Researcher: The target is a four-helix bundle copper-binding protein from Chitinophagaceae, and the binder is a 76-residue minibinder.

Target sequence: MITVTSHQTQACFEAWINCENLLVNLAEVKNTFSRKFSKIIDECAMICMGTFHAIKSYSPNISNLALLCVGICEECAELCEEQEEERFRECARICRDCSQKISELAYSSNS

Starting design: MTLFEKVEKLFDEIYELQKKLTGATEEEKEEIVEEIKEKMGQVAVLAAEYLGGNRPKAIEFREKFRERNFLFILNQ

Predicted starting complex, target first:
């Protein structure tokens, strides 16, 4: 059984809600960003919520979802860091924090 | 309560409902699924309010959130 801490759970939640916040703001600033950028942010939001739900449901898939979440969070952070606006850089920091905190879940398949 | 705490509590409730699906009759499953849908709707409303989007975007977000997360929950 994988033991998940509160800070790991909250990191997934924070990454989710911050990616959703960016998506809402992107819809307001039309044609500033590529569709690929928006898609990566949307995928990051989806996997962070999926990982959060897996944690809350004691899913046997936590490690697999965490592994995917780490990779997607890092990709999202890289794209966000290319932007000059502080809210994207803040989202990048949040995504990298999430990736760092859940990494041990991703590689802890034998609990 | 913070947004995180409110959402976490709703997901705790969803987990208790999900456990009831095992061994439930078809009629009981339909009732449980509707309760889960309601709680997921509450999560979507809380998130939409926190995000402060305009009303058309908040409605769009709530529909997207329910569809994606409900199907994910049911497929576990």
């Amino acid at each position: 059984m994988i033991t998940v801490t509160s800070h790991q759970t909250q990191a997934c939640f924070e990454a989710w809600i911050n990616c959703e916040n960016l998506l809402v703001n992107l819809a307001e600033v039309k044609n500033t960003f590529s569709r690929k950028f928006s898609k990566i942010i949307d995928e990051c939001a989806m996997i962070c919520m999926g990982t959060f739900h897996a944690i809350k449901s004691y899913s046997p898939n936590i490690s697999n979802l965490a592994l995917l979440c780490v990779g997607i969070c890092e990709e999202c952070a890289e794209l966000c860091e290319e932007q000059e606006e502080e809210r994207f850089r803040e989202c990048a920091r949040i995504c990298r924090d999430c990736s760092q905190k859940i990494s041990e879940l991703a590689y802890s398949s034998n609990s | 309560m913070t947004l995180f705490e409110k959402v976490e509590k709703l997901f705790d409730e969803i987990y208790e409902l999900q456990k009831k699906l095992t061994g439930a009759t078809e009629e009981e499953k339909e009732e449980i699924v509707e309760e889960i849908k309601e709680k997921m709707g509450q999560v979507a409303v809380l998130a939409a309010e926190y995000l402060g989007g305009n009303r058309p975007k908040a409605i769009e977000f709530r529909e997207k959130f329910r569809e994606r997360n409900f199907l994910f929950i049911l497929n576990q």

How does the binder sit?

Modeller: All three of its helices meet the target. On helix 1, L3, F4, V7 and F11 cover a patch around the target's F13 and F52, while E8 and D12 form salt bridges with its K56. Helix 2 rests Y50 and L51 against target I17, and helix 3 runs past target W16, E20, D42, M49 and H53. The structures and binding effects discussed here all come from computation, not measurement.

Researcher: What about R to L at position 68, in the binder's helix 3?

Modeller: R68 forms a salt bridge with target D42 and lies against M46. The mutation is expected to reduce affinity greatly. Leucine keeps no steady contact, and contacts with target W16 and I17 are lost elsewhere. It probably lacks the reach and charge this site favors. The starting design remains the template for further mutations.

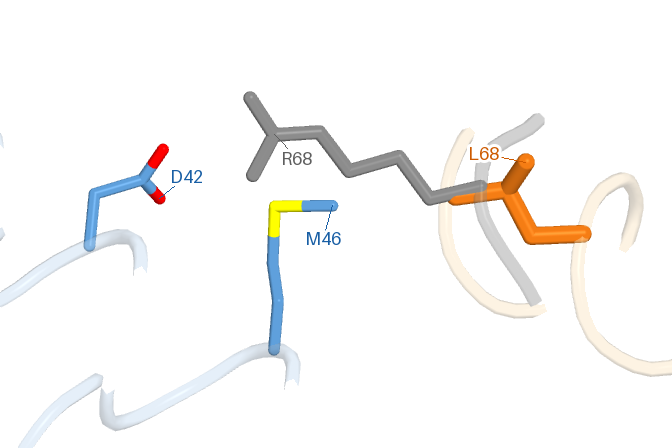
R to L at position 68 near target D42 and M46, with the old side chain gray, the new one orange and target residues blue. Each close-up shows one of several predicted models, with close polar atoms joined by dashes; only those that persist from model to model count as bonds in the text.

Researcher: And F to E at position 4 with L to A at position 51?

Modeller: F4 touches target T9, Q10, F13 and F52, while L51 touches I17, E20 and N21. The pair is predicted to be strongly deleterious, and the binder cannot be placed reliably. A charge in an aromatic patch or the loss of leucine's bulk could be responsible.

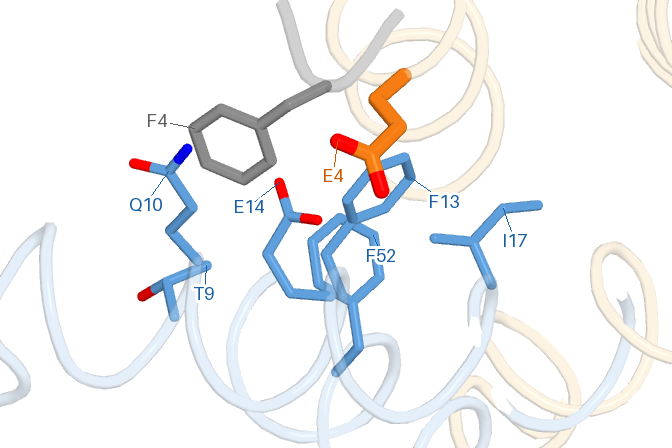
F to E at position 4, overlaid on the earlier pose, near target T9, Q10, F13 and F52.

Researcher: What does R to D at position 55 do?

Modeller: R55, in the loop before helix 3, has no steady target contact. Aspartate is expected to enhance affinity, and this design becomes the template. D55 only grazes target N21, but the binder shifts: F11 reaches target W16, Q18 hydrogen-bonds to target H53, and L3 leaves the interface. The benefit may come from this repositioning.

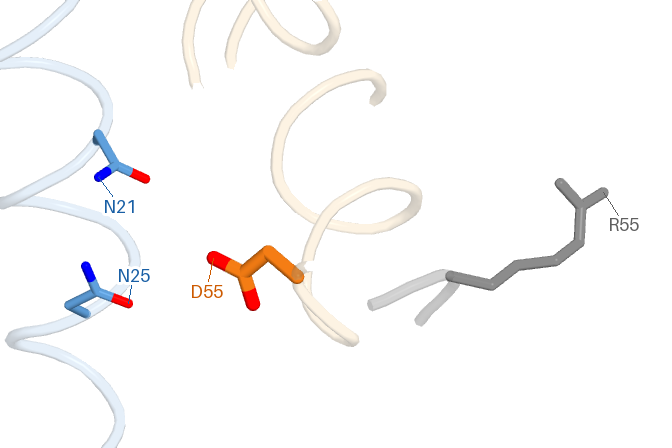
R to D at position 55, with the old binder overlaid on the new pose, near target N21 and N25.

Researcher: How about F to N at position 61 and N to I at position 69, both in helix 3?

Modeller: F61 now lies against target E20, N21 and V24. N69 hydrogen-bonds to target W16 and E20 and touches M49. Together they are expected to reduce affinity sharply. N61 retains only V24, and I69 only M49. Losing either the ring or the hydrogen bonds could explain it.

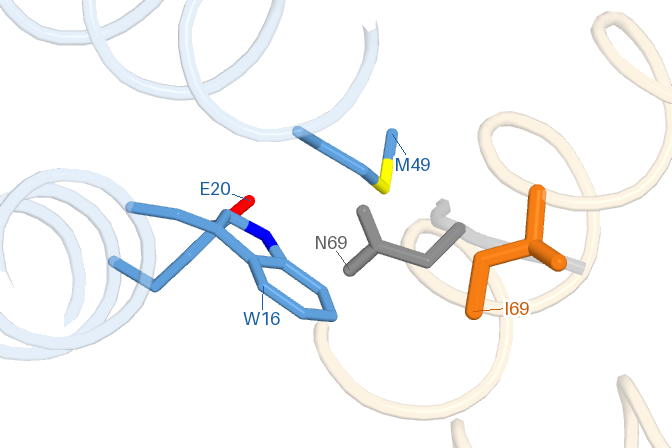
N to I at position 69, beside target W16, E20 and M49.

Researcher: What of F to I at position 11 with R to K at position 66?

Modeller: F11 touches target W16, F52, H53 and K56, whereas R66 in helix 3 has no steady partner on the target. The combination is predicted to be beneficial and becomes the template. I11 keeps F52 and K56, and K66 stays off the interface. The binder's Y15 and Y50 gain hydrogen bonds to target H53 and Q10, respectively. A smaller residue at 11 may let the helices settle differently, though neither mutation is isolated.

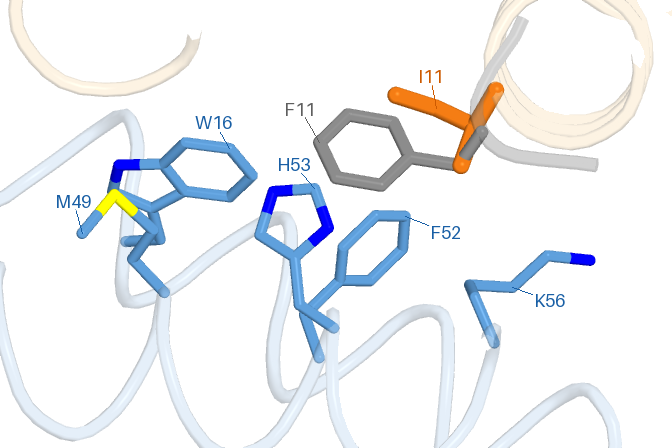
F to I at position 11, among target W16, F52, H53 and K56.

Researcher: And Y to L at position 50 with F to Y at position 61?

Modeller: Y50 hydrogen-bonds to target Q10 and E14 and lies against F13 and I17. F61 meets target E20 and N21. The prediction is strongly deleterious, with no dependable binding arrangement. Leucine cannot make those hydrogen bonds, and an added hydroxyl at 61 may fit poorly.

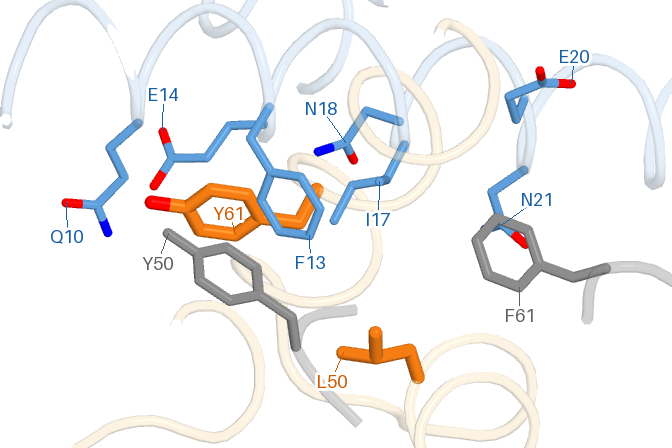
Y to L at position 50 and F to Y at position 61, overlaid on the earlier pose, near target Q10, E14, E20 and N21.

Researcher: What happens with F to M at position 4 and K to R at position 64?

Modeller: F4 sits among target T9, Q10, F13 and F52, and K64 in helix 3 brushes E20, L23 and V24. This design is predicted to be neutral, so the template stays. M4 keeps the same partners, and R64 rests on target V24. A flexible hydrophobic chain seems able to stand in for the ring, at least in this pairing.

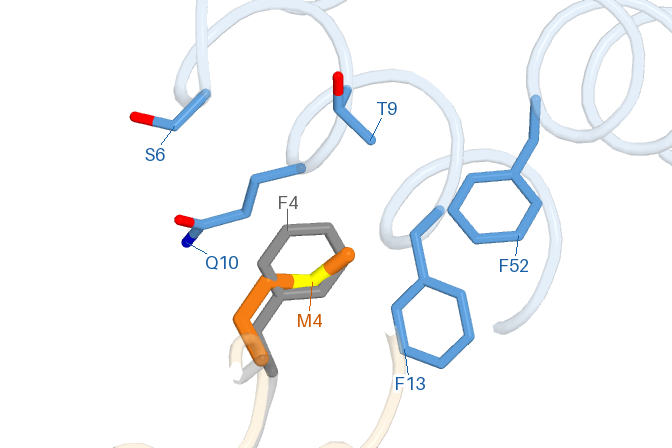
F to M at position 4, near target T9, Q10, F13 and F52.

Researcher: And Y to H at position 50 alone?

Modeller: Y50 spans target Q10, E14, F13 and I17. Histidine is expected to reduce affinity substantially. It only skims target N21, and the neighboring binder residue L51 loses I17 and N18. The shorter, more polar ring probably cannot reproduce tyrosine's combined packing and hydrogen bonding.

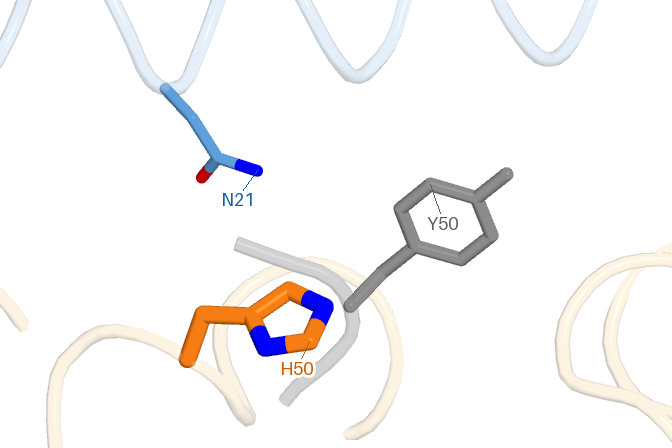
Y to H at position 50, with the old binder overlaid on the new pose, near target N21.

Researcher: What about I back to F at position 11, with R to K at position 68?

Modeller: I11 touches target F52 and K56. R68 forms salt bridges with target E20 and D42 and lies along M46 and M49. These mutations are predicted to be highly deleterious. K68 keeps both salt bridges but loses the methionines. F11 regains target W16 and H53, while the binder's Y15 and F72 lose their H53 contacts. Charge alone may be insufficient at 68, or the ring at 11 may crowd H53.

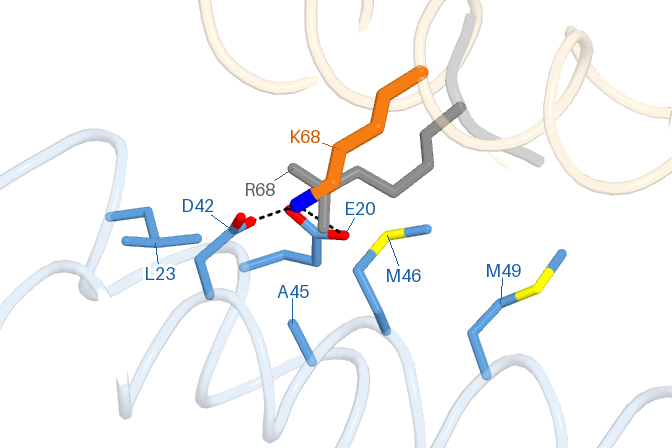
R to K at position 68, near target E20, D42, M46 and M49.

Researcher: How does F to E at position 65 fare?

Modeller: F65, in helix 3, covers target W16 and I17. Affinity is expected to fall steeply, and no reliable placement emerges. Burying a carboxylate against those hydrophobic side chains is probably costly.

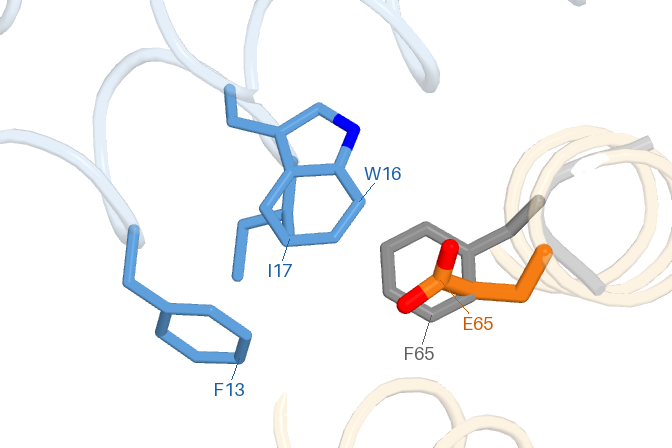
F to E at position 65, overlaid on the earlier pose, near target F13, W16 and I17.

Researcher: And Q to M at position 18 with R to K at position 62?

Modeller: In the template, neither Q18 in helix 1 nor R62 in helix 3 steadily touches the target. The pair is expected to enhance affinity, and both mutations are carried forward. The new residues make no steady contact either, and binder R68 loses some packing against target E20. The contacts do not explain this gain.

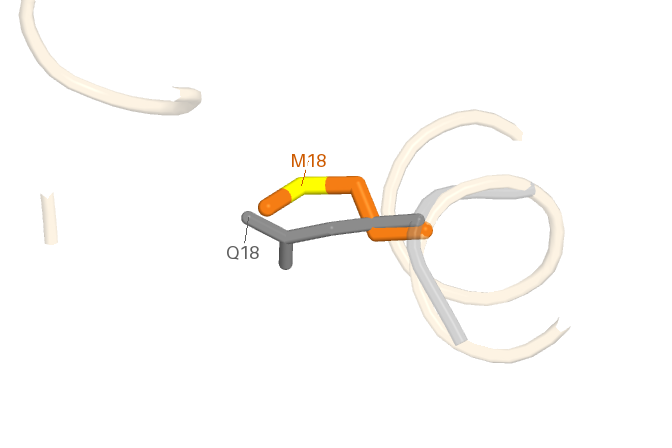
Q to M at position 18, with no target residue close enough to draw.

Researcher: What about F to I at position 61 alone?

Modeller: F61 rests against target E20 and N21. Isoleucine is predicted to be very deleterious, leaving the binder's position uncertain. Hydrophobicity alone seems insufficient here: a flat ring may fit the target helix better than a branched chain.

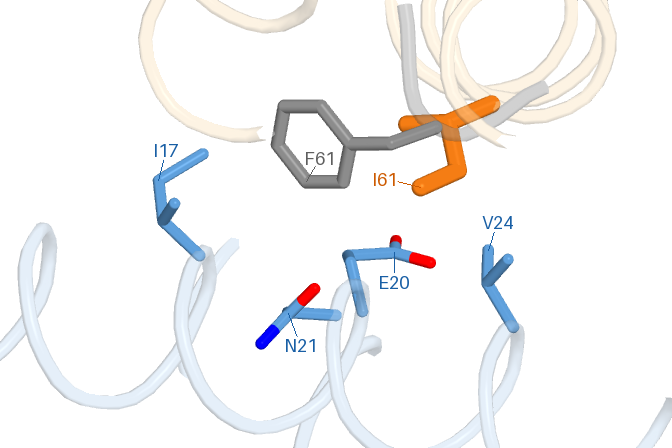
F to I at position 61, near target I17, E20, N21 and V24.

Researcher: And E to D at position 8 with F to Y at position 65?

Modeller: E8 pairs with target K56, and F65 covers W16 and I17. The design is expected to reduce affinity markedly, and its docking is unresolved. Both mutations are conservative, but aspartate may fall short of K56, or the hydroxyl may be buried without a partner.

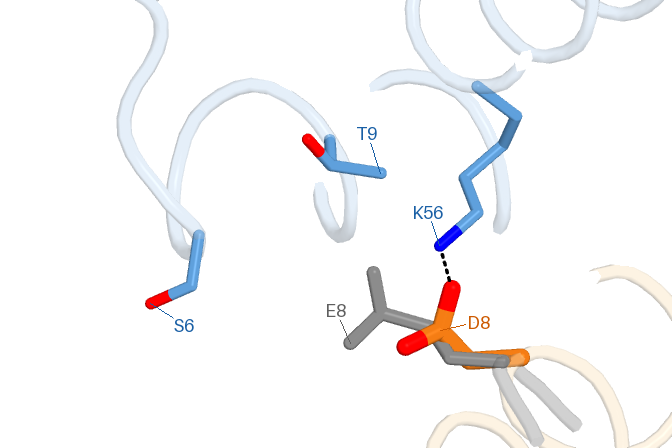
E to D at position 8, near target S6, T9 and K56.

Researcher: What comes of Y to F at position 50 with E to R at position 60?

Modeller: Y50 hydrogen-bonds to target Q10 and E14, and E60 in helix 3 touches V24. A large reduction in affinity is predicted, with no trustworthy placement. Losing the hydroxyl is a plausible cause, consistent with the leucine and histidine designs, but the charge reversal at 60 could also contribute.

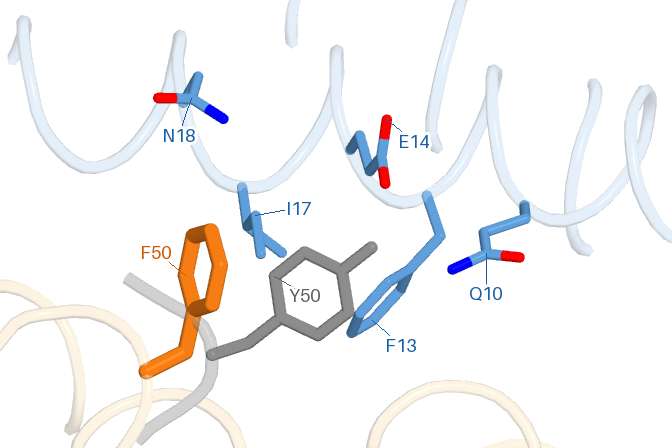
Y to F at position 50, overlaid on the earlier pose, near target Q10, F13, E14 and I17.

Researcher: How about F to S at position 61 with I to E at position 73?

Modeller: F61 meets target E20 and N21, and I73, late in helix 3, touches H53. This is predicted to be severely deleterious, and the complex is poorly defined. Both mutations remove nonpolar surface, so either could be responsible.

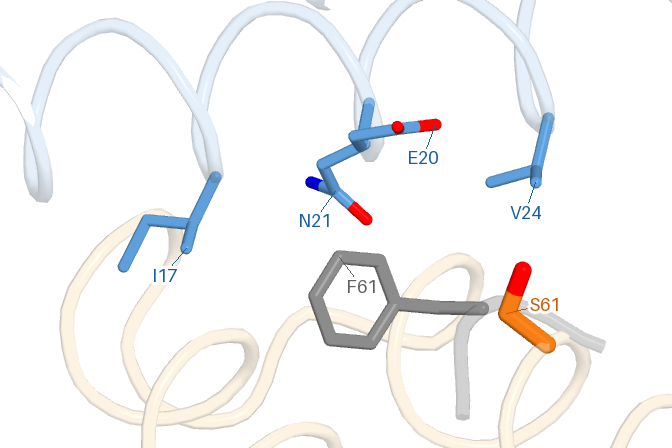
F to S at position 61, overlaid on the earlier pose, near target I17, E20, N21 and V24.

Researcher: And A to G at position 47 with F to M at position 61?

Modeller: A47 in helix 2 lightly contacts target F13 and I17, while F61 lies on E20 and N21. The pair is expected to reduce affinity greatly. G47 has no steady contact, M61 meets target L23 and V24 instead, and binder Y50 loses Q10 and F13. Glycine may loosen the helix, and methionine may not seat as the ring does.

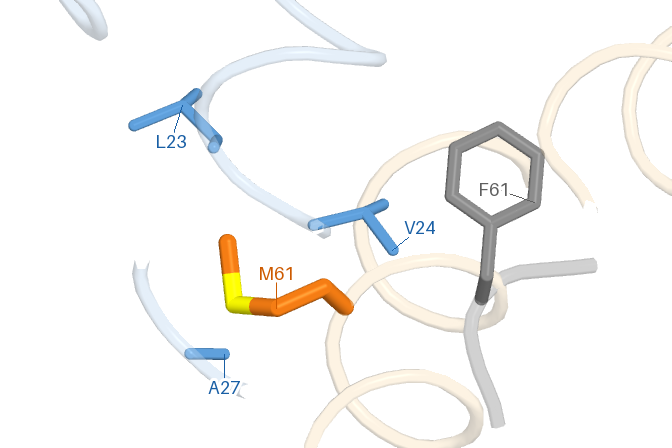
F to M at position 61, with the old binder overlaid on the new pose, near target L23, V24 and A27.

Researcher: Which design is best overall?

Modeller: The one combining R to D at position 55, F to I at position 11, R to K at position 66, Q to M at position 18 and R to K at position 62. It is predicted to bind far better than the start, with a confidently modelled interface.

Final sequence: MTLFEKVEKLIDEIYELMKKLTGATEEEKEEIVEEIKEKMGQVAVLAAEYLGGNDPKAIEFKEKFKERNFLFILNQ

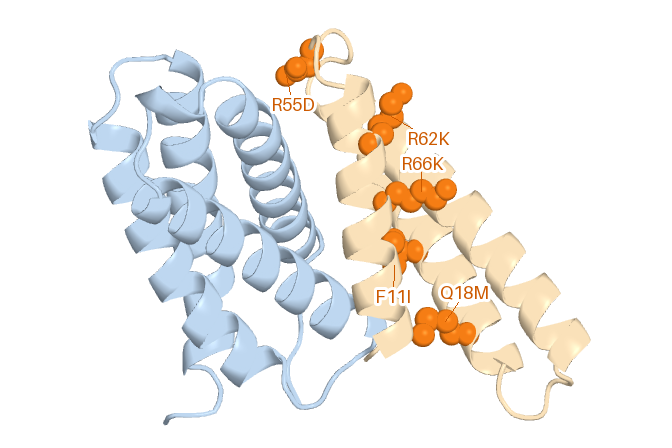
The final complex, with the target pale blue, the binder pale orange and side chains that differ from the start as orange spheres.

Researcher: What does this target want from a binder?

Modeller: The predictions favor hydrophobic cover for the target's F13, W16, I17 and F52, supplied by binder F4, V7, I11, L51 and F65, with methionine apparently tolerated at 4. They favor tyrosine at 50, which both packs and hydrogen-bonds to target Q10 and E14, and phenylalanine at 61, against E20 and N21. Arginine at 68 pairs with target E20 and D42 while touching M46.

Around these, the binder's acidic E8 and D12 meet target K56, D55 hydrogen-bonds to target N21, and Y15, N69, F72 and I73 surround target H53.

The predictions argue most directly against histidine at 50, isoleucine at 61, glutamate at 65 and leucine at 68. Even conservative swaps at those positions look risky, although that evidence comes from paired mutations.